Designing a minibinder against a DUF2255 family protein

The target is a DUF2255 family protein from Flavobacteriales.

Target sequence: MTKKGIIQKINNSKVCQIKVGETHGFRDIWVVVAENRLFCRQYSFSKNSWRNALLENEKAYLKVDGNIVEIAGKIPEDLDTIMQKVNEAYIEKYVHRLNYYPEIAKQAANLEKHQKSTVELQLK

Starting binder sequence: SEEEEEEEEEEEVYDLLFELLMSAPNLQELLYSQIVAMRGQTNAQKIRGIRQMISAIRKSPLSEARKRRVIRRLRRYQRALQ

Folding the sequences together gives this model.
């Protein structure tokens, strides 16, 4: 499957699953698409987060619509520039298009704590 | 510190509630309202919300093992708020 095909499946899915490292199973995650790039944010800020493991380059996978692909995570180098487009992607996907827990999506899009948690997912 | 531990307990509970929201459809209405509101509540409001969630979880069709894990975590956080 092409990277473009995977990105389309992610954009069309309410929920994906992420697995980071060897000691955890898959867990639910929201992923949004902006400028053909993949982003996620935290909804909890506990210290034992999948986000920390992902940023430490532990081996990770994303499951979407029955497809499992290897991923890497990073803090986008252009975070300040892309931030508004990521915010808008949460609103477009979860508030306008899917209407899927829109108040949680508004918090993810608009609150600084969530915005600062932005991670870019890279398909391998 | 005790304040840092309370915040970590809250975040662990938030993570747990989000997972339940995605996987436990019979609890969605209560969990959604709690997830949206919880960070802005007083400790008294949080304690009442935790009681409501524990009651709903006990009545739910979740496995007994899952109920015990969730309720234990919620009670730990509730004690930290008192």
């Amino acid at each position: 499957m092409t990277k473009k095909g995977i990105i389309q499946k992610i954009n069309n899915s309410k929920v994906c699953q992420i697995k980071v490292g060897e000691t955890h199973g898959f867990r639910d995650i929201w992923v949004v698409v902006a400028e053909n790039r993949l982003f996620c944010r935290q909804y909890s800020f506990s210290k034992n987060s999948w986000r920390n493991a992902l940023l430490e380059n532990e081996k990770a996978y994303l499951k979407v619509d029955g497809n499992i692909v290897e991923i890497a995570g990073k803090i986008p180098e252009d975070l300040d520039t892309i931030m508004q487009k990521v915010n808008e992607a949460y609103i477009e996907k979860y508030v306008h298009r899917l209407n899927y827990y829109p108040e949680i999506a508004k918090q993810a899009a608009n609150l600084e704590k969530h915005q600062k948690s932005t991670v870019e997912l890279q398909l391998k | 510190s005790e304040e840092e531990e309370e915040e970590e307990e809250e975040e662990e509970v938030y993570d747990l509630l989000f997972e339940l929201l995605m996987s436990a459809p019979n609890l969605q209405e209560l969990l959604y309202s709690q997830i949206v509101a919880m960070r802005g509540q007083t400790n008294a409001q949080k304690i009442r919300g935790i009681r409501q969630m524990i009651s709903a979880i006990r009545k739910s069709p979740l496995s007994e093992a899952r109920k015990r894990r969730v309720i234990r975590r919620l009670r730990r956080y509730q004690r930290a708020l008192q």

All structures and outcomes here come from computed predictions, and no affinity has been measured.

1. The design E19Q/M53L ranks better than the starting binder. Glu19, in the binder's first helix, sits near the like charge of target Asp28. Neutral Gln19 instead packs against target Arg27 and Asp28 and hydrogen-bonds to the Asp28 backbone. Relief of repulsion is a plausible explanation, since binder position 53 makes no steady target contact, but neither substitution is tested alone. This design becomes the baseline.

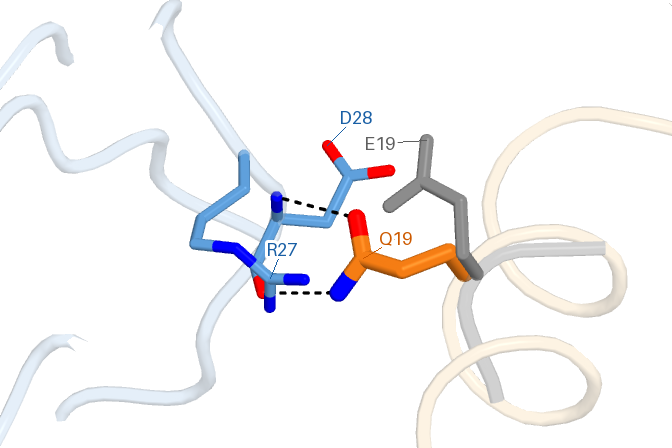
E19Q beside target Arg27 and Asp28, with the old side chain in gray, the new one in orange and target residues in blue. In every panel, a dashed line is a polar contact in that particular model; a bond that most other predictions lack is treated as absent in the text.

2. With F18Y/M22A, predicted affinity falls sharply. Binder Met22, in helix 1, lies against target Val15, Asp28, Trp30, Tyr100 and Tyr101, whereas alanine only grazes Asp28 and Tyr100. Tyr18 retains the phenylalanine's packing on target Trp30 and Tyr43 and adds a hydrogen bond to Trp30. The lost methionine packing is a likely cost, though the tyrosine may contribute. The baseline stays.

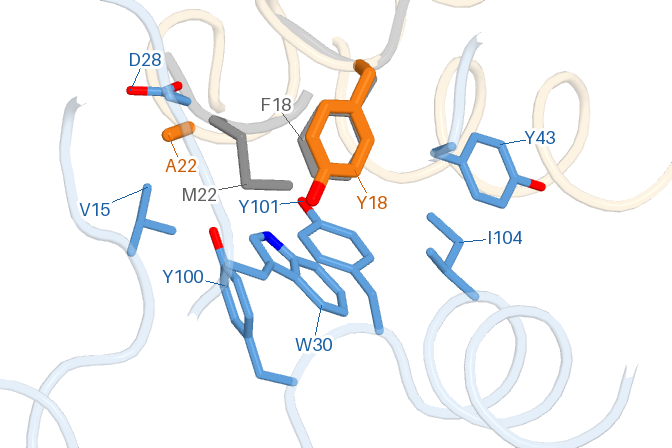
F18Y/M22A among target Val15, Asp28, Trp30, Tyr43, Tyr100, Tyr101 and Ile104.

3. D15E/R39L ranks far worse and is set aside. In the baseline, binder Asp15 forms a salt bridge with target Arg27, while Arg39, in helix 2, hydrogen-bonds to the backbone of target Tyr43 and packs on Phe45. Glutamate moves the charge farther out, and leucine has no side-chain donor. The variant has no reliable predicted placement, so these remain possible causes only.

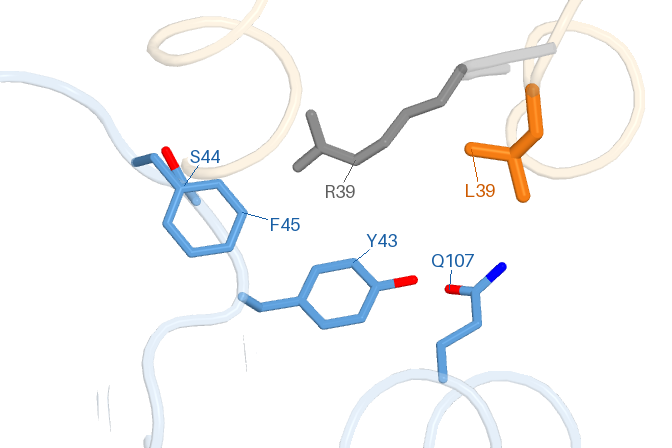
R39L laid onto the earlier design's pose, near target Tyr43, Ser44, Phe45 and Gln107.

4. Y14H/R39K is predicted to weaken binding. Binder His14 packs on target Tyr43 as the tyrosine does. Lys39, however, loses the arginine's backbone hydrogen bond and Phe45 packing while remaining near the like charge of target Lys113. This suggests that positive charge alone cannot replace the broad guanidinium group, although the histidine's effect is not separated. Neither substitution is kept.

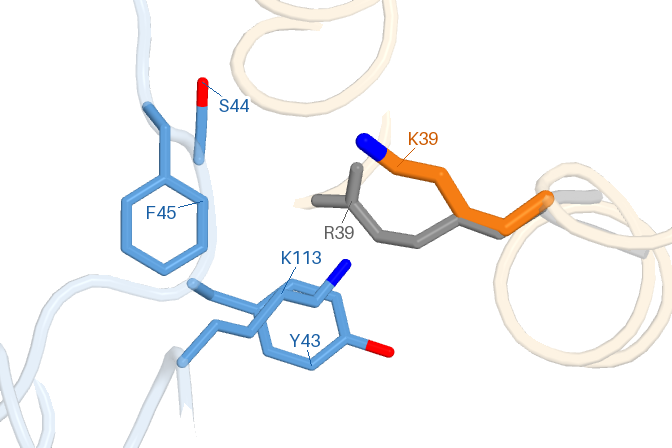
R39K with target Tyr43, Ser44, Phe45 and Lys113.

5. For E8D/E11K, predicted affinity is much lower, and the baseline stands. Both glutamates in binder helix 1 engage a target loop: Glu8 hydrogen-bonds to Ser46 and the Lys47 backbone, and Glu11 bonds to the Phe45 backbone and packs on Phe45 and Ser46. Shortening one and reversing the other's charge may release this loop, but the modelled complex is too uncertain to show how.

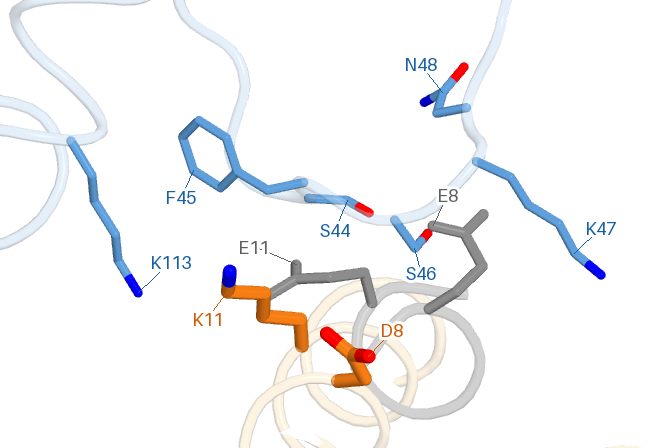
E8D/E11K near target Ser44, Phe45, Ser46, Lys47, Asn48 and Lys113.

6. Y14K leaves predicted affinity essentially unchanged. Lys14, in binder helix 1, still packs on target Tyr43 and adds a hydrogen bond to its backbone. Meanwhile binder Arg39 loses its own bond to that backbone and its Phe45 packing, and lies against target Leu111. The gains and losses may cancel, and an aromatic ring appears dispensable at position 14. The baseline keeps tyrosine.

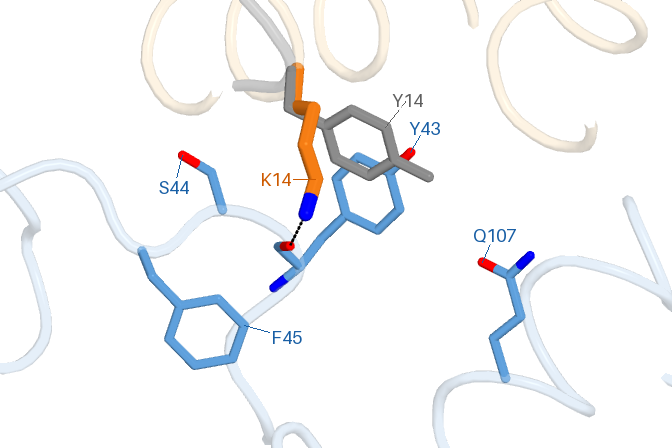
Y14K beside target Tyr43, Ser44, Phe45 and Gln107.

7. F18Y/L21F ranks much worse. Binder Leu21 packs on target Tyr101, and the larger Phe21 also reaches Trp30 and Ile104. Tyr18 leaves target Trp30, keeps Tyr43, touches Ile104 and hydrogen-bonds to Gln107. The binder shifts, with its Asp15 gaining hydrogen bonds to the target loop as its Glu8 loses them. Added bulk may force this rearrangement, so new contacts need not mean a better fit. The design is dropped.

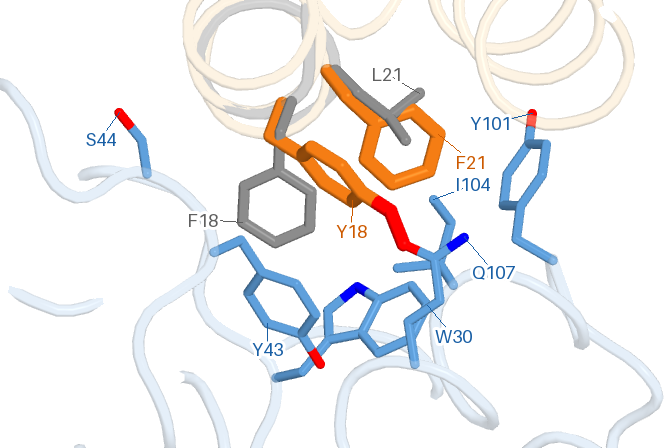
F18Y/L21F, with the old binder laid onto the new pose, near target Trp30, Tyr43, Tyr101, Ile104 and Gln107.

8. N26G/Q78R is predicted to strengthen binding. Position 26 lies in a binder loop and position 78 in helix 4, and neither touches the target steadily before or after substitution. Glycine can ease a tight turn, but the contacts do not explain the gain or assign it to either change. Both substitutions join E19Q/M53L in the new baseline.

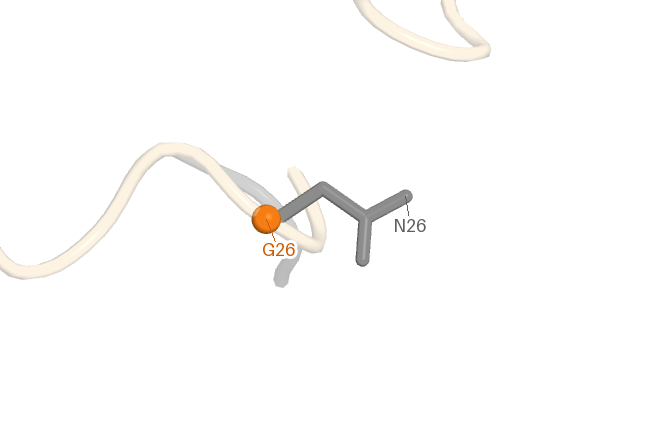
N26G, with no target residue close enough to be drawn.

9. Predicted affinity falls with E11S. Binder Ser11 preserves the main-chain hydrogen bond to target Ser44 and the packing on Phe45 and Ser46, but loses the glutamate's bond to the Phe45 backbone. Binder Arg39 also trades Phe45 packing for a hydrogen bond to target His114. This single substitution shows that glutamate is favored over serine, probably because its long side chain delivers an acceptor to the loop. Glu11 is retained.

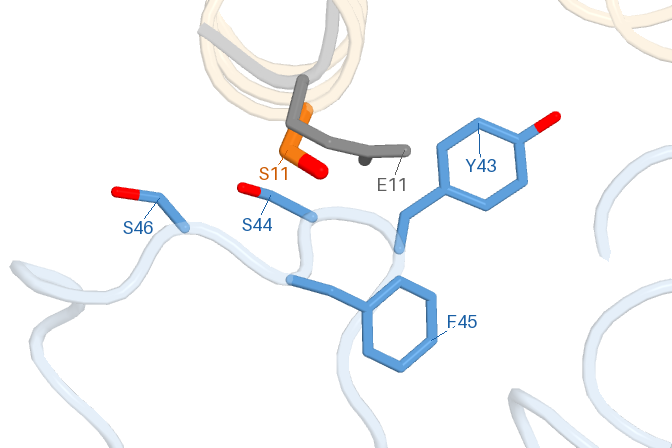
E11S against target Tyr43, Ser44, Phe45 and Ser46.

10. E8D/E11M ranks worse than the baseline, which stays in place. Binder Asp8 loses the glutamate's hydrogen bonds and hardly reaches target Ser46. Met11 gives up its predecessor's loop contacts to pack on target Tyr43 and Lys113, and binder Arg39 loses its hold on Tyr43 and Phe45. Methionine offers length without a carboxylate, and its packing apparently cannot repay the combined polar losses.

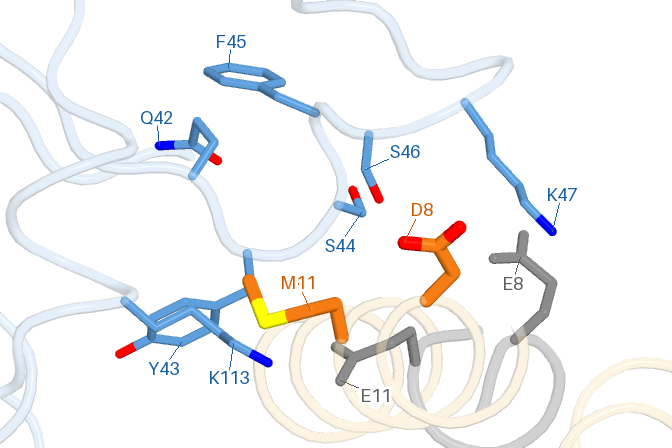
E8D/E11M near target Tyr43, Ser44, Phe45, Ser46, Lys47 and Lys113.

11. D15T/M22V is predicted to weaken binding greatly and is not kept. Binder Thr15 hydrogen-bonds to target Ser44 but cannot replace the salt bridge with Arg27. Val22 still touches target Val15 and Asp28 but falls short of Trp30, Tyr100 and Tyr101, and binder Gln19 loses its packing too. As with alanine in design 2, a shorter residue at position 22 abandons the aromatic patch, though the lost charge may matter as well.

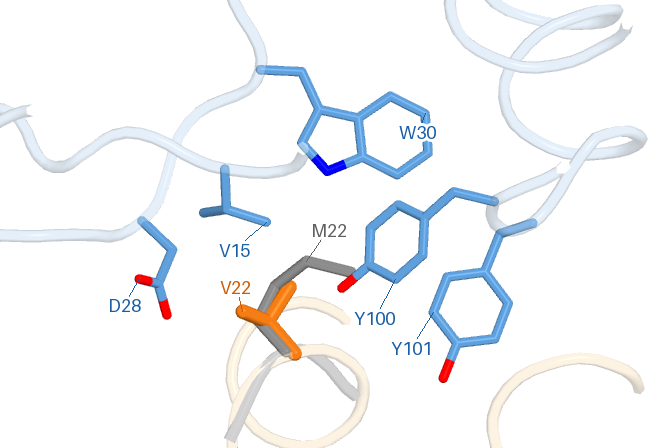
M22V facing target Val15, Asp28, Trp30, Tyr100 and Tyr101.

12. With E11K/Y32Q, predicted affinity drops steeply, and no dependable binding arrangement emerges. In the baseline, Tyr32 of binder helix 2 packs on target Tyr101, Glu103 and Ile104 and hydrogen-bonds to the Glu103 backbone. Glutamine lacks that broad ring, while Lys11 removes an acceptor for the target loop. Either change could be responsible, and neither is carried forward.

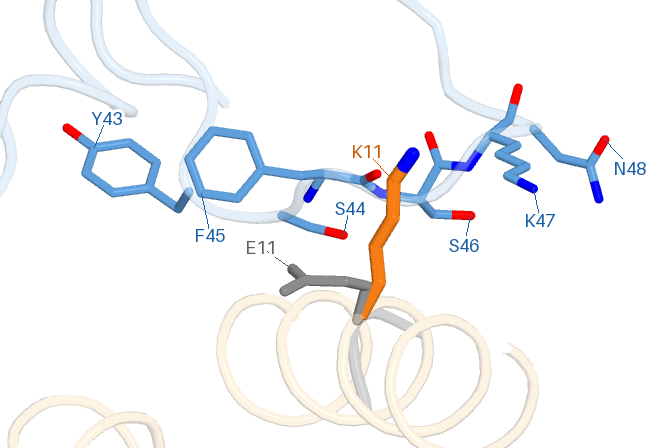
E11K laid onto the earlier design's pose, beside target Tyr43 through Asn48.

13. F18Y/S23K ranks worse. Binder Ser23, in helix 1, only brushes target Asp28, whereas Lys23 forms a salt bridge with it. Tyr18 keeps target Tyr43 but exchanges Trp30 for Ile104, and binder Met22 loses Tyr101. This tyrosine has now accompanied a loss with three different partners, which suggests, without isolating it, that the hydroxyl suits the site poorly. The baseline is unchanged.

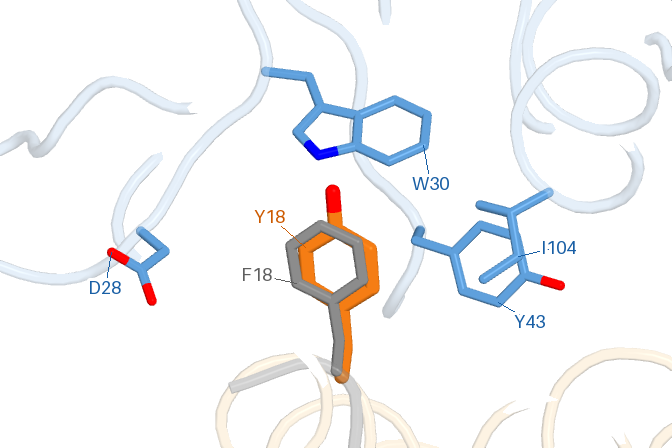
F18Y with target Asp28, Trp30, Tyr43 and Ile104.

14. Predicted affinity is far lower for E8D/Q19I. Binder Asp8 gains a salt bridge with target Lys47 but loses the hydrogen bonds to Ser46 and the Lys47 backbone. Ile19 packs on target Arg27 alone and has no side-chain group to reproduce the glutamine's bond to the Asp28 backbone. The new ion pair seems a poor exchange for these interactions, and the design is set aside.

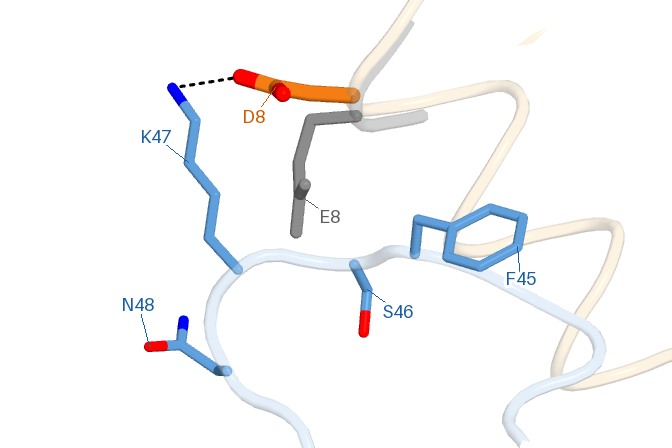
E8D beside target Phe45, Ser46, Lys47 and Asn48.

15. D15L/L21A ranks far below the baseline and is dropped. Leucine at binder position 15 cannot pair with target Arg27, and alanine at 21 offers little of the surface that leucine presents to target Tyr101. The prediction yields no trustworthy complex, so the loss of a polar and a hydrophobic anchor is inferred from the baseline's contacts.

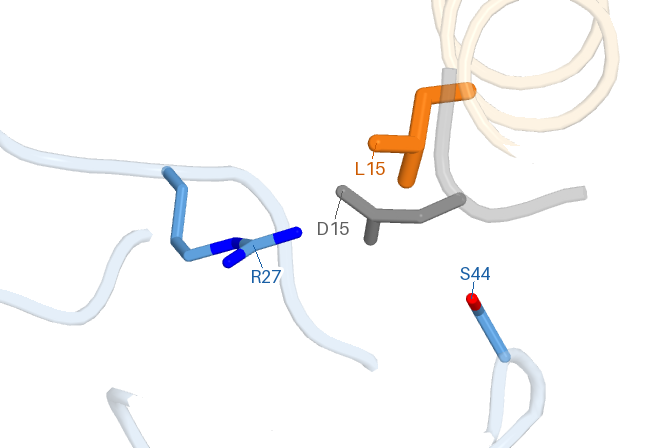
D15L near target Arg27 and Ser44.

16. E11D/Y32M is predicted to weaken binding severely, and the binder has no well-defined placement. Binder Asp11 keeps the negative charge but may be too short to reach the backbone of target Phe45. Met32 is hydrophobic but lacks the ring and hydroxyl that tyrosine brings to target Tyr101, Glu103 and Ile104. Their separate effects are unknown, and the baseline stays.

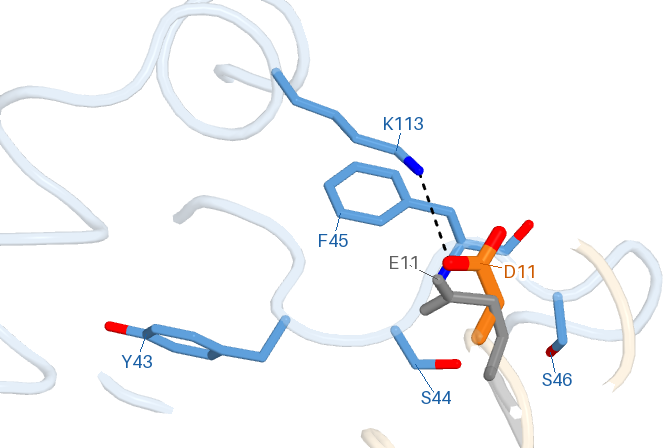
E11D near target Tyr43, Ser44, Phe45, Ser46 and Lys113.

17. Q28R/Y32W ranks far worse. In binder helix 2, Arg28 packs on target Tyr101, which the glutamine scarcely reaches. Trp32 retains target Tyr101 and Ile104 but loses the packing and hydrogen bond with Glu103. Farther along, binder Ile35 loses target Ile104, and binder Val36 loses its main-chain bond to target Gln107. The larger residues may unseat this helix, and neither is kept.

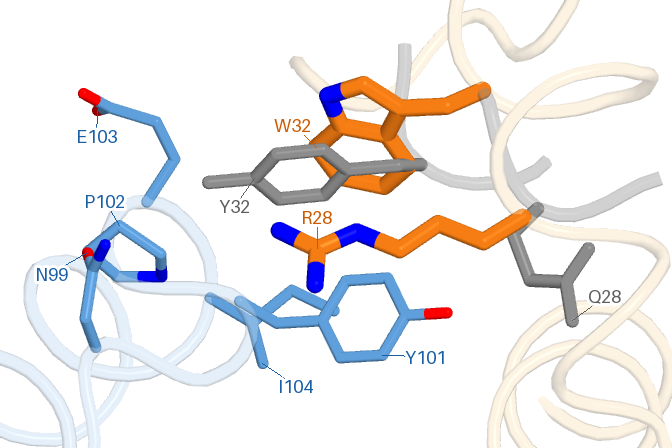
Q28R/Y32W near target Asn99, Tyr101, Pro102, Glu103 and Ile104.

18. Predicted affinity falls heavily with E4Q/F18K, and the docking becomes uncertain. Binder Glu4, early in helix 1, has no steady target contact, whereas Phe18 packs on target Trp30 and Tyr43. Replacing that ring with a charged side chain is the likelier cause, although it is not tested alone. The baseline remains.

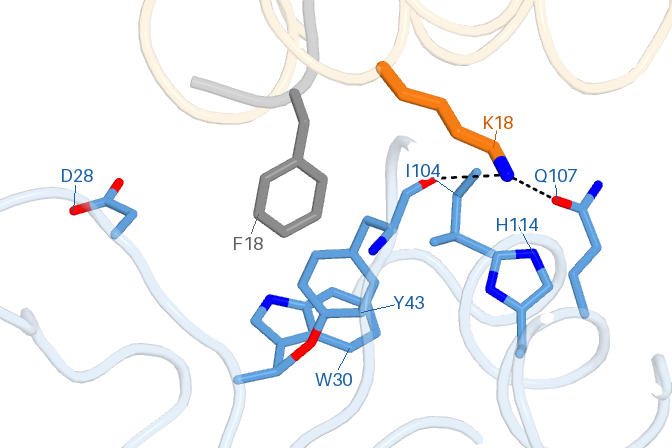
F18K near target Asp28, Trp30, Tyr43, Ile104, Gln107 and His114.

19. Y14I is predicted to strengthen binding. Binder Ile14 keeps the tyrosine's packing on target Tyr43 and also touches Ser44. Unlike the lysine of design 6, it leaves binder Arg39 bonded to the Tyr43 backbone. A compact hydrophobic side chain may fit here without disturbing its neighbors. The gain belongs to this substitution alone, and it enters the baseline.

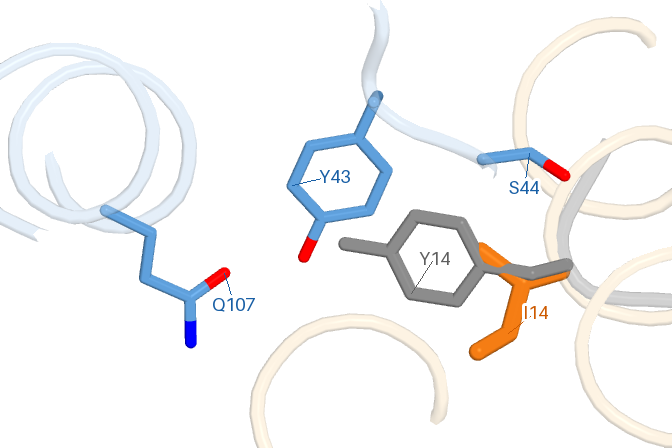
Y14I against target Tyr43, Ser44 and Gln107.

The best design overall is Y14I/E19Q/N26G/M53L/Q78R. It ranks far better than the starting binder and has a confidently predicted interface.

Final binder sequence: SEEEEEEEEEEEVIDLLFQLLMSAPGLQELLYSQIVAMRGQTNAQKIRGIRQLISAIRKSPLSEARKRRVIRRLRRYRRALQ

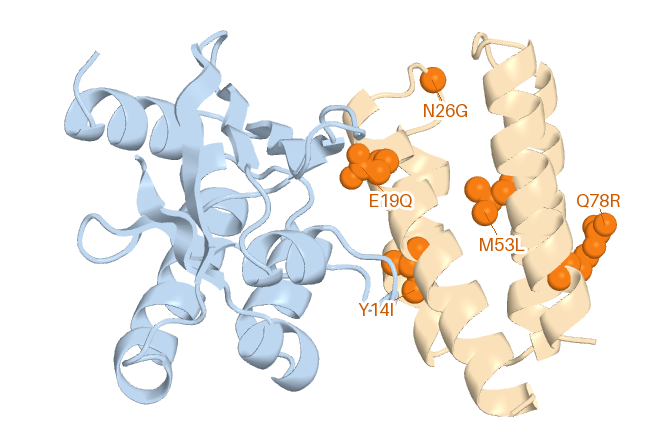
The final complex, with the target in pale blue, the binder in pale orange and side chains that differ from the start as orange spheres.

The predictions favor a binder that combines aromatic-patch packing with well-placed polar contacts. In helix 1, Phe18, Leu21 and Met22 cover the target surface around Trp30, Tyr43, Tyr100 and Tyr101, and compact Ile14 rests on target Tyr43 and Ser44. Long acidic side chains at binder positions 8 and 11 engage the target loop from Ser44 to Lys47. Binder Asp15 pairs with target Arg27, and neutral, polar Gln19 suits the neighboring Asp28.

In helix 2, the predictions favor tyrosine at 32 against target Tyr101, Glu103 and Ile104, and arginine at 39 for the Tyr43 backbone and Phe45. Binder Ile35 and Val36 add packing, though neither is varied.

They disfavor shortening the binder's glutamates at 8 and 11 or its methionine at 22, replacing Asp15 or Arg39, adding a hydroxyl or charge at 18, enlarging or trimming 21, exchanging Tyr32, and placing an acid beside target Asp28. Most of these preferences rest on paired substitutions, and the most direct evidence is for glutamate at 11 and isoleucine at 14.